Q: A lone phenylalanine sits in the helical site on this target, an EscE/YscE/SsaE family type III secretion needle protein co-chaperone from Vibrionaceae.

The target is: MTNLEKLLQSESGQEHKEAVLLKFKQAQSTVKRQLDLGCSPREYQSLLEQHKAYQAALAVIETIKYNK

The starting 91-residue minibinder is: SIRRLIRLQRELLRAMRQLAANAGDGDDEELDILELLFAASMILRRQIKAQVAEDDPDAEELEEAEEMEEQMERYYRRIRRAIRRKRRRRN

This is the structural model for those sequences.
Amino acid sequence: MTNLEKLLQSESGQEHKEAVLLKFKQAQSTVKRQLDLGCSPREYQSLLEQHKAYQAALAVIETIKYNK
Amino acid sequence: SIRRLIRLQRELLRAMRQLAANAGDGDDEELDILELLFAASMILRRQIKAQVAEDDPDAEELEEAEEMEEQMERYYRRIRRAIRRKRRRRN
């Protein structure tokens, strides 16, 4: 069991879930800002894959069941 | 459903593979995100395993999930090593 999994299943798991979601959303905002500022085609592809990764991770975090 | 979970795992693996190809440009914040991404993949593998055991313990999806997690671990270690190498150069 990972540290993240233990944290999200703890008594305060909802708060930790929201903190993790915020971190990914902040990372996505940084990626979008870099795209808006302009980048090489290679950087563009890398930034798009990072964005996709953050979205996939968010979806996974949404699948975690919280025991109350 | 297990098919949805496998689809998510494939998206994570594809993304990790791409990040590994561009490794070395990260900082501490990127390392934190990498750690969260890998933790998410391990959580997803555990959920797939639990779902397979409940629905169909002989399902091929368990082997696929195990292989994808092994690949993700290899990419994760490569990316982490590259980020930490960059941090040490700043010292």

How do they meet?

A: Binder helix 2 covers that phenylalanine, F24, and reaches target V60 and I64. Helix 1 lies along target alanines A53, A56, A57 and A59. All structures and binding effects here are computed, with none measured experimentally.

Q: The first step mutates the binder with L19->H and L44->V, whose leucines touch target Q50 and V60 respectively. Does that undermine the starting design?

A: No, it is predicted to keep pace, and the start is retained. H19 grazes target Q50 and Y54, while V44 still meets V60, so a smaller side chain may suffice there.

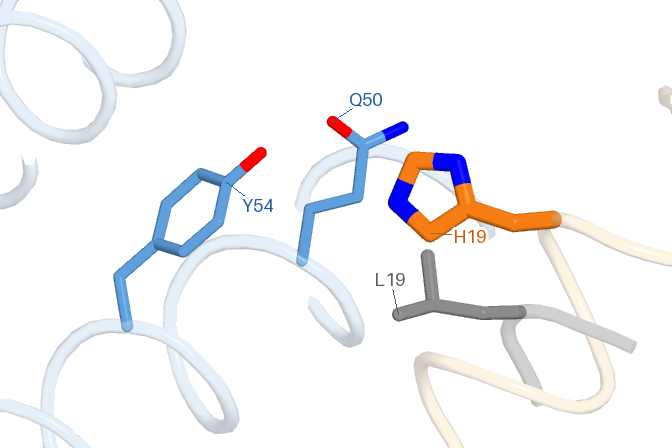
L19->H beside target Q50 and Y54, with the old side chain gray, the new one orange and target residues blue. Here and below, any dashes link polar atoms that lie close in one sampled model; the text follows the consensus of the predictions, so the two can differ.

Q: Binder L8 rests on target A59, and A39 on target L4. Would L8->Y with A39->G raise or lower binding?

A: Raise it, the prediction says, so both carry forward. Y8 spans target A56 and A59, while G39 only brushes T2 and L4. The ring may cover the small alanines better, though neither mutation is tested alone.

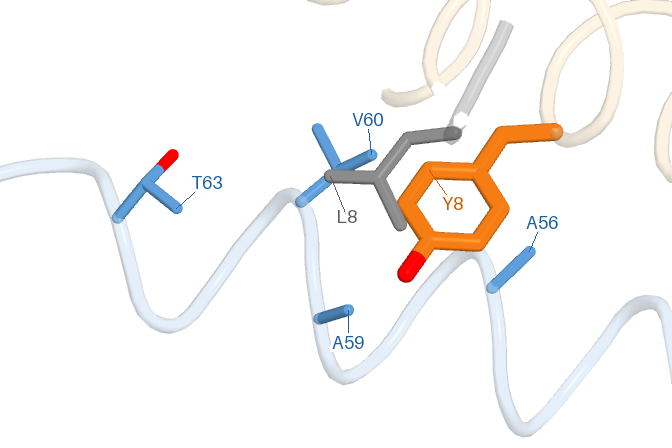
L8->Y beside target A56, A59, V60 and T63.

Q: Binder L12 now touches target A53, and Q47 hydrogen-bonds to target T63. What do L12->P and Q47->Y do?

A: They weaken predicted binding and are dropped. P12 shifts to target A56, and Y47 loses the hydrogen bond, just grazing I64. Proline probably also strains helix 1.

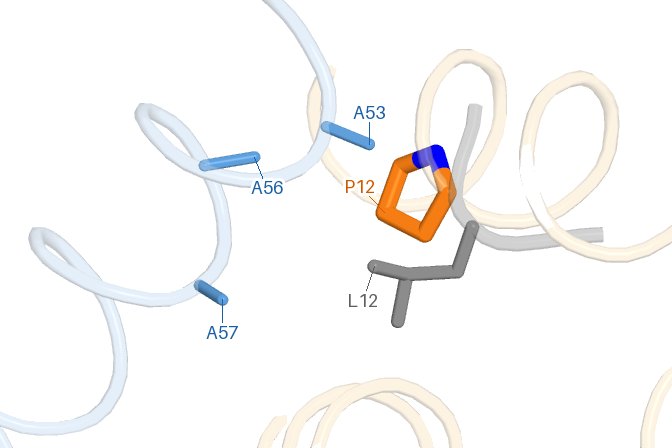
L12->P beside target A53, A56 and A57.

Q: Binder E11 touches target K52, I43 meets L4, E5, V60 and I64, and R46 forms a salt bridge with E5. E11->I, I43->W and R46->Y: good idea or bad?

A: Bad; predicted binding drops. I11 adds target A53 and A56, but W43 loses L4, Y46 disengages, and the bond to target T63 disappears. Tryptophan may be too bulky here.

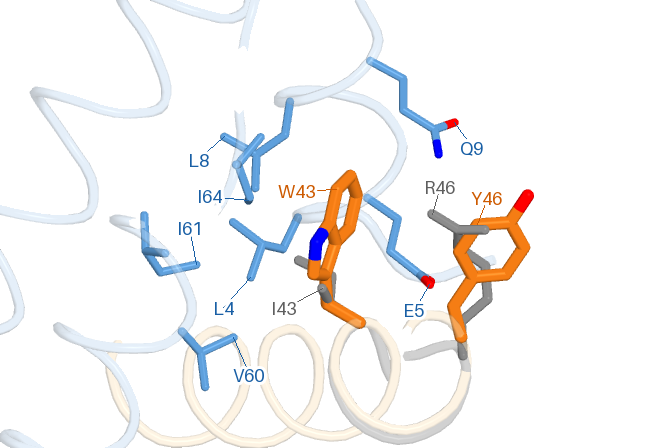
I43->W and R46->Y near target L4, E5, V60 and I64.

Q: Binder L37 lies against target F24 and Y54. Does L37->F tighten or loosen the complex, with E11->Q and R46->L changing the partners of target K52 and E5?

A: Neither; modelled binding is about the same, so none is kept. F37 adds target A53, Q11 holds K52, and L46 only skims E5. The salt bridge seems dispensable, unless the other mutations compensate.

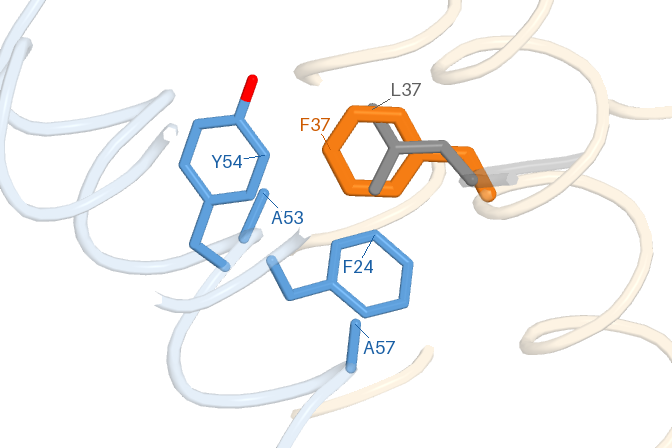
L37->F beside target F24, A53 and Y54.

Q: Binder L12 touches target A53, and L36 touches V20, K23 and F24. Do L12->Y and L36->I undermine the best design so far?

A: Yes, severely, in the prediction. Y12 contacts target A53, A56 and A57, hydrogen-bonding to the backbone of the last two, while I36 loses K23. Burying a hydroxyl may be costly, or isoleucine's branching may fit poorly.

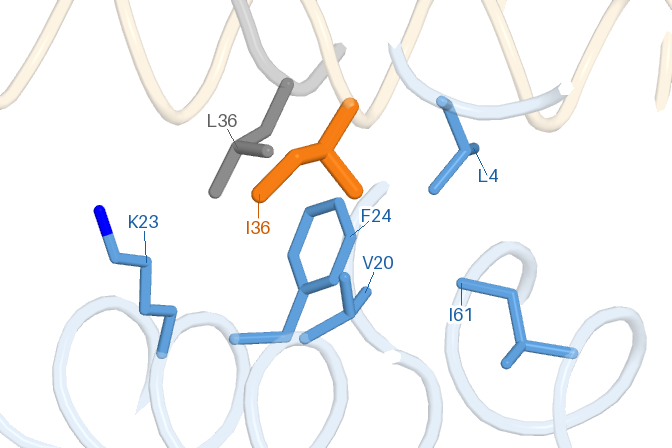
L36->I beside target V20, K23 and F24.

Q: Binder I33 meets target F24, A27 and Y54, and L44 meets V60. Would I33->F with L44->F raise or lower binding?

A: Lower it sharply, by the model's estimate. Both rings keep those partners and F44 adds target A56, but a salt bridge to target K23 and the bond to T63 vanish. The extra bulk may displace helix 2.

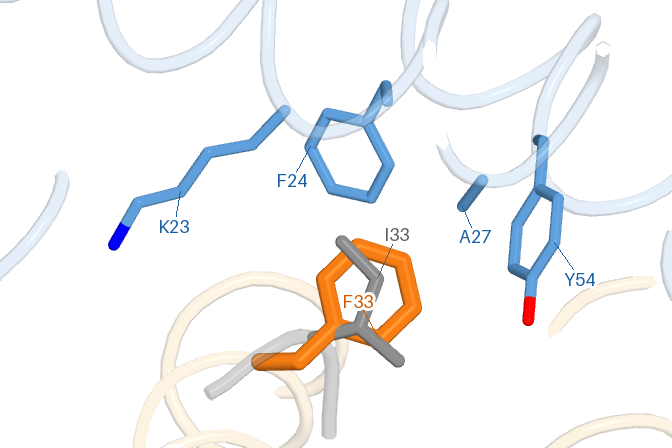
I33->F beside target F24, A27 and Y54.

Q: Binder L12 still touches target A53, while N22 has no steady partner. What do L12->F and N22->K do?

A: They strengthen predicted binding, and both are kept. F12 covers target A53, A56 and A57, while K22 brushes S46 and Q50. A nonpolar ring plausibly suits the alanine patch, but the gain belongs to the pair.

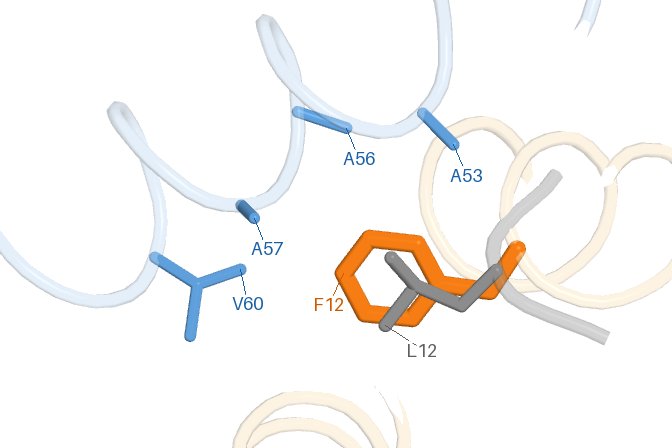
L12->F beside target A53, A56, A57 and V60.

Q: Binder L37 touches target F24 and A53, G39 grazes T2 and L4, and Q47 bonds to T63. Are L37->Y, G39->I and Q47->I a good idea?

A: A bad one; predicted binding falls steeply. No reliable bound arrangement emerges, so contacts cannot explain it, though isoleucine cannot supply glutamine's side-chain hydrogen bond.

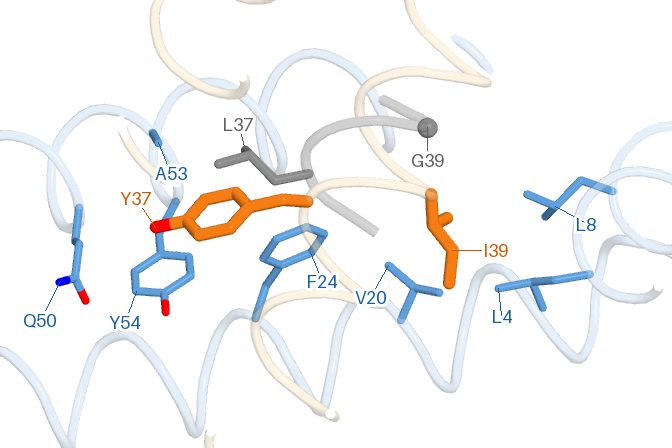
L37->Y and G39->I near target L4, F24 and Y54.

Q: Binder K22 skims target S46 and Q50, A40 skims L4, A57, V60 and I61, and I43 sits against L4, E5, V60 and I64. Do K22->R, A40->G and I43->L tighten or loosen the complex?

A: They greatly loosen the modelled complex. R22 keeps the same light contacts, G40 grazes only target L4 and V60, and L43 loses V60. The bond to target T63 also goes. Glycine may destabilize the helix, or leucine may fit less well.

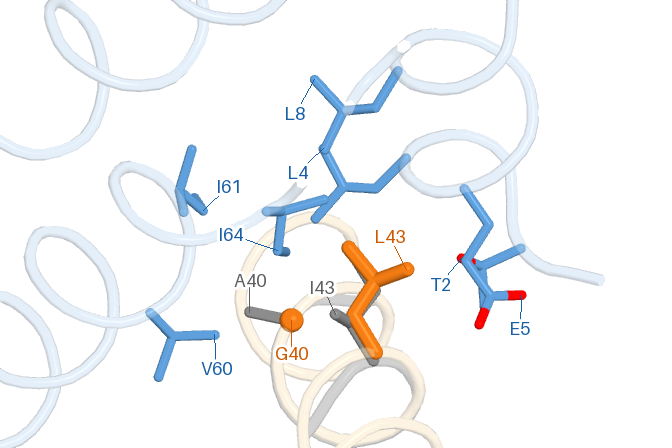
I43->L and A40->G near target L4, E5, V60 and I64.

Q: Binder R14 touches target E49, and Q18 touches S46 and E49. Do R14->H and Q18->N undermine the best design so far?

A: No, predicted binding keeps pace, though neither is adopted. H14 holds target E49, while N18 touches S46 and hydrogen-bonds to E49. This edge seems to accept different polar groups.

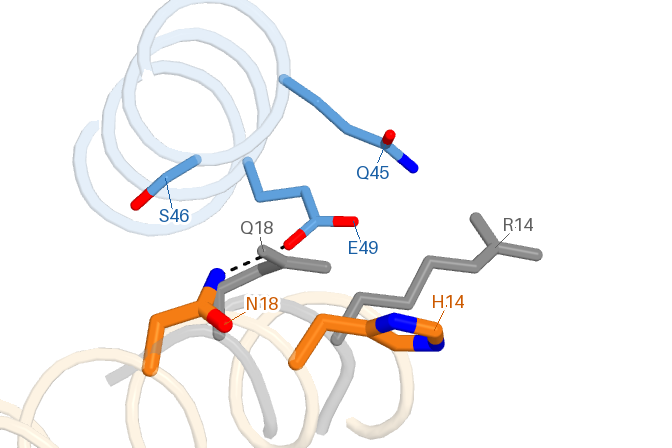
Q18->N and R14->H near target S46 and E49.

Q: Binder E11 touches target K52, while E66 and Y75, in helix 3, have no steady target contact. Would E11->H, E66->R and Y75->L raise or lower binding?

A: They are expected to raise it, and all carry forward. H11 meets target K52 and A53, binder F12 gains target V60, and binder Q18 bonds to target S46. Helix 1 may seat better, though R66 and L75, still off the interface, could help indirectly.

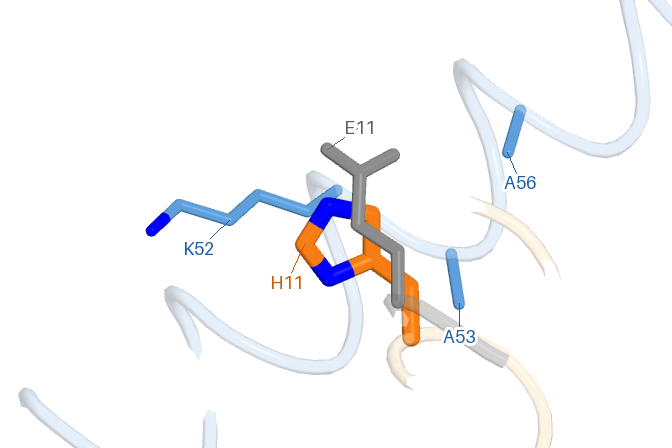
E11->H beside target K52, A53 and A56.

Q: Binder A15 rests on target Q50, while L34 and M42 lack steady partners. What do A15->G, L34->Y and M42->E do?

A: Nothing notable; predicted binding holds, and none is kept. G15 makes only glancing contacts, Y34 stays unengaged, and binder H11 and F12 lose target A53. E42 reaches target T2, perhaps compensating.

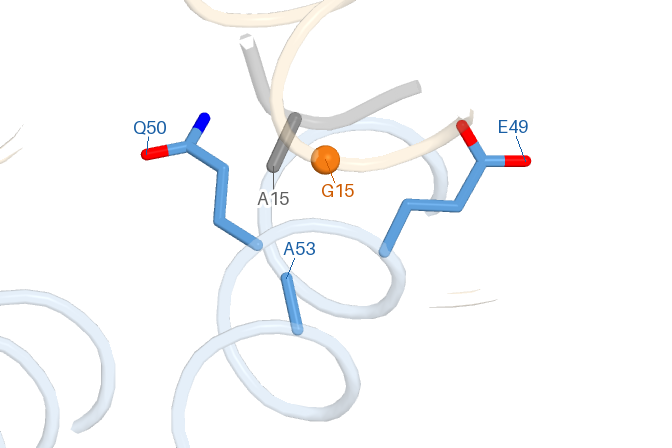
A15->G beside target E49, Q50 and A53.

Q: Binder F12 covers target A53, A56, A57 and V60, and R80 is off the interface. F12->L with R80->Y: good idea or bad?

A: Neither; computed binding holds steady, so F12 and R80 stay. L12 keeps the alanines but loses target V60, and Y80 finds no partner. The ring appears unnecessary in this setting.

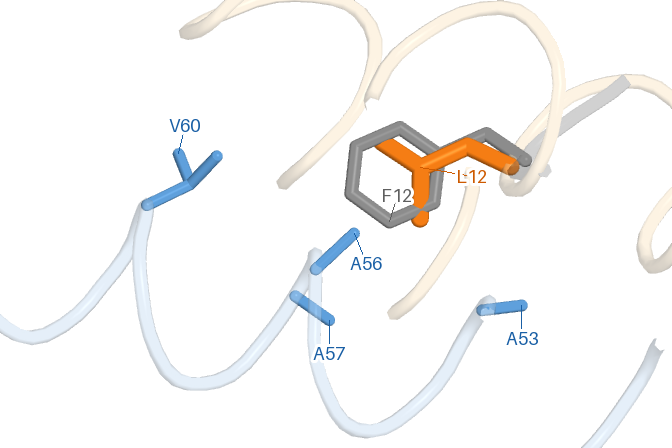
F12->L beside target A53, A56, A57 and V60.

Q: Take binder A15, on target Q50, and the unengaged L34 again. Do A15->G and L34->Y by themselves tighten or loosen the complex?

A: They loosen it in the model. G15 grazes target E49 and A53, Y34 stays unengaged, and binder H11 and F12 again lose A53. Only M42->E separates this from the earlier trio, suggesting it offsets a cost there.

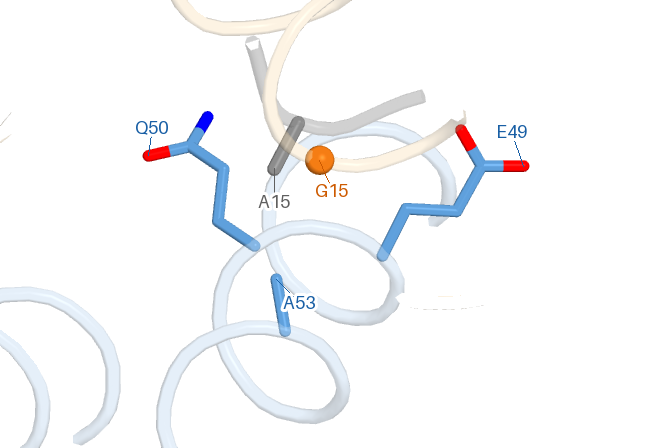
A15->G near target E49, Q50 and A53.

Q: Does A15->G, at that same Q50 contact, undermine binding when paired with E54->L, away from the target?

A: No, the pair keeps pace in the prediction, without being adopted. G15 touches lightly and L54 remains unengaged, while binder L19 gains target Q50 and Y54. Glycine's effect seems to depend on its companions.

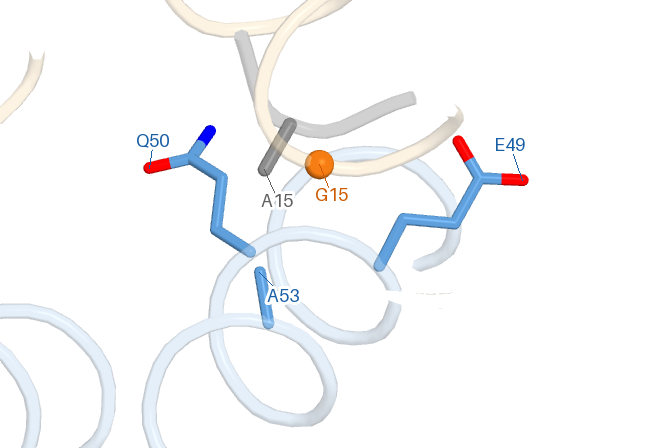
A15->G with target E49, Q50 and A53.

Q: Neither binder L13 nor L34 steadily touches the target. Would L13->R with L34->Y raise or lower binding?

A: Lower it, according to the model. Neither new residue engages the target, so contacts offer no explanation. An effect on the binder's own fold is possible.

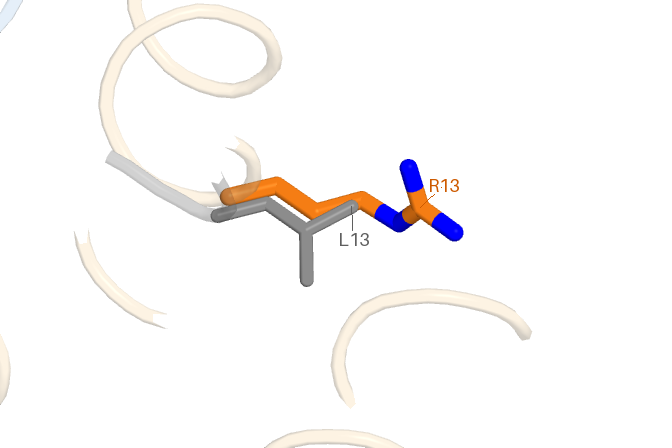
L13->R, with no target residue close enough to draw.

Q: Binder Q18 hydrogen-bonds to target S46 and E49, while R89 sits in a loop off the interface. What do Q18->V and R89->A do?

A: Little to predicted binding, and neither is kept. V18 merely brushes target S46 and Q50, and A89 stays unengaged. Those hydrogen bonds may be worth little because water competes for them.

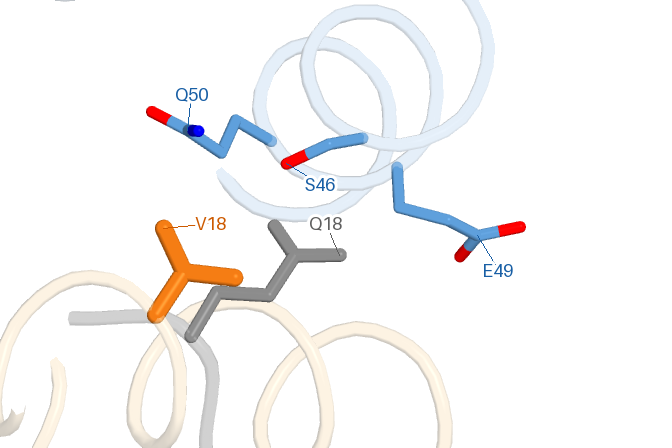
Q18->V beside target S46, E49 and Q50.

Q: Binder D25 has no steady partner, and L44 touches target V60. D25->G with L44->A: good idea or bad?

A: Neither, really; predicted binding holds, and neither is adopted. G25 stays unengaged and A44 only grazes target V60, but binder Y8 now reaches that valine, possibly compensating.

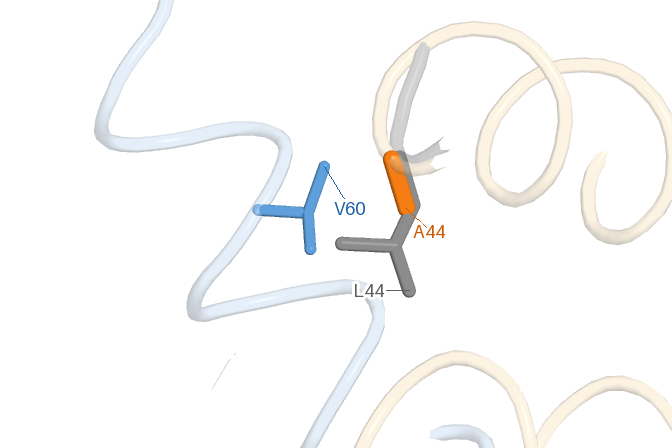
L44->A beside target V60.

Q: Which design comes out best overall?

A: The one carrying L8->Y, E11->H, L12->F, N22->K, A39->G, E66->R and Y75->L. It is predicted to bind far better than the start, with a confidently modelled interface.

Its sequence is: SIRRLIRYQRHFLRAMRQLAAKAGDGDDEELDILELLFGASMILRRQIKAQVAEDDPDAEELEEAREMEEQMERLYRRIRRAIRRKRRRRN

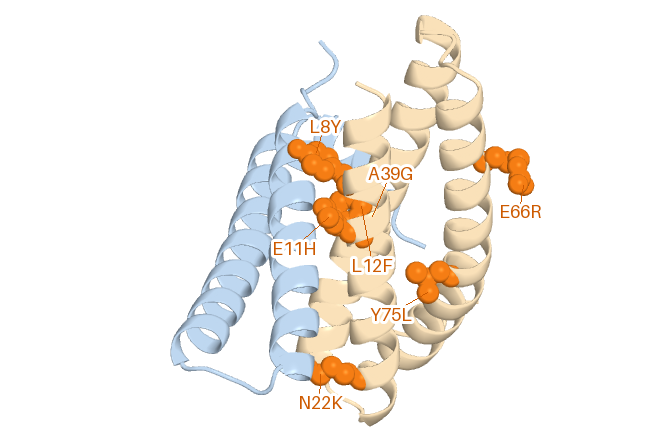
The final complex, with the target pale blue, the binder pale orange and side chains that differ from the start as orange spheres.

Q: What does this target want from a binder?

A: The mutations come in groups, so individual preferences are inferences. On helix 1, the predictions favor covering the target's alanine patch with tyrosine at binder position 8, histidine at 11, and phenylalanine or leucine at 12.

On helix 2, they favor medium-sized hydrophobic side chains: I33, L36 and L37 around target F24, with phenylalanine tolerated at 37, and I43 against target L4, V60 and I64. They also favor keeping binder Q47 bonded to target T63, since every step that loses this bond fares worse. Binder positions 14, 18, 19 and 46 look more forgiving, and 44 can shrink.

They disfavor combinations that put proline or tyrosine at binder position 12, aromatic rings at 33, 43 or 44, or glycine at 40. Even swapping leucine and isoleucine at 36 or 43 calls for caution, as each swap appears in a step with a large predicted loss.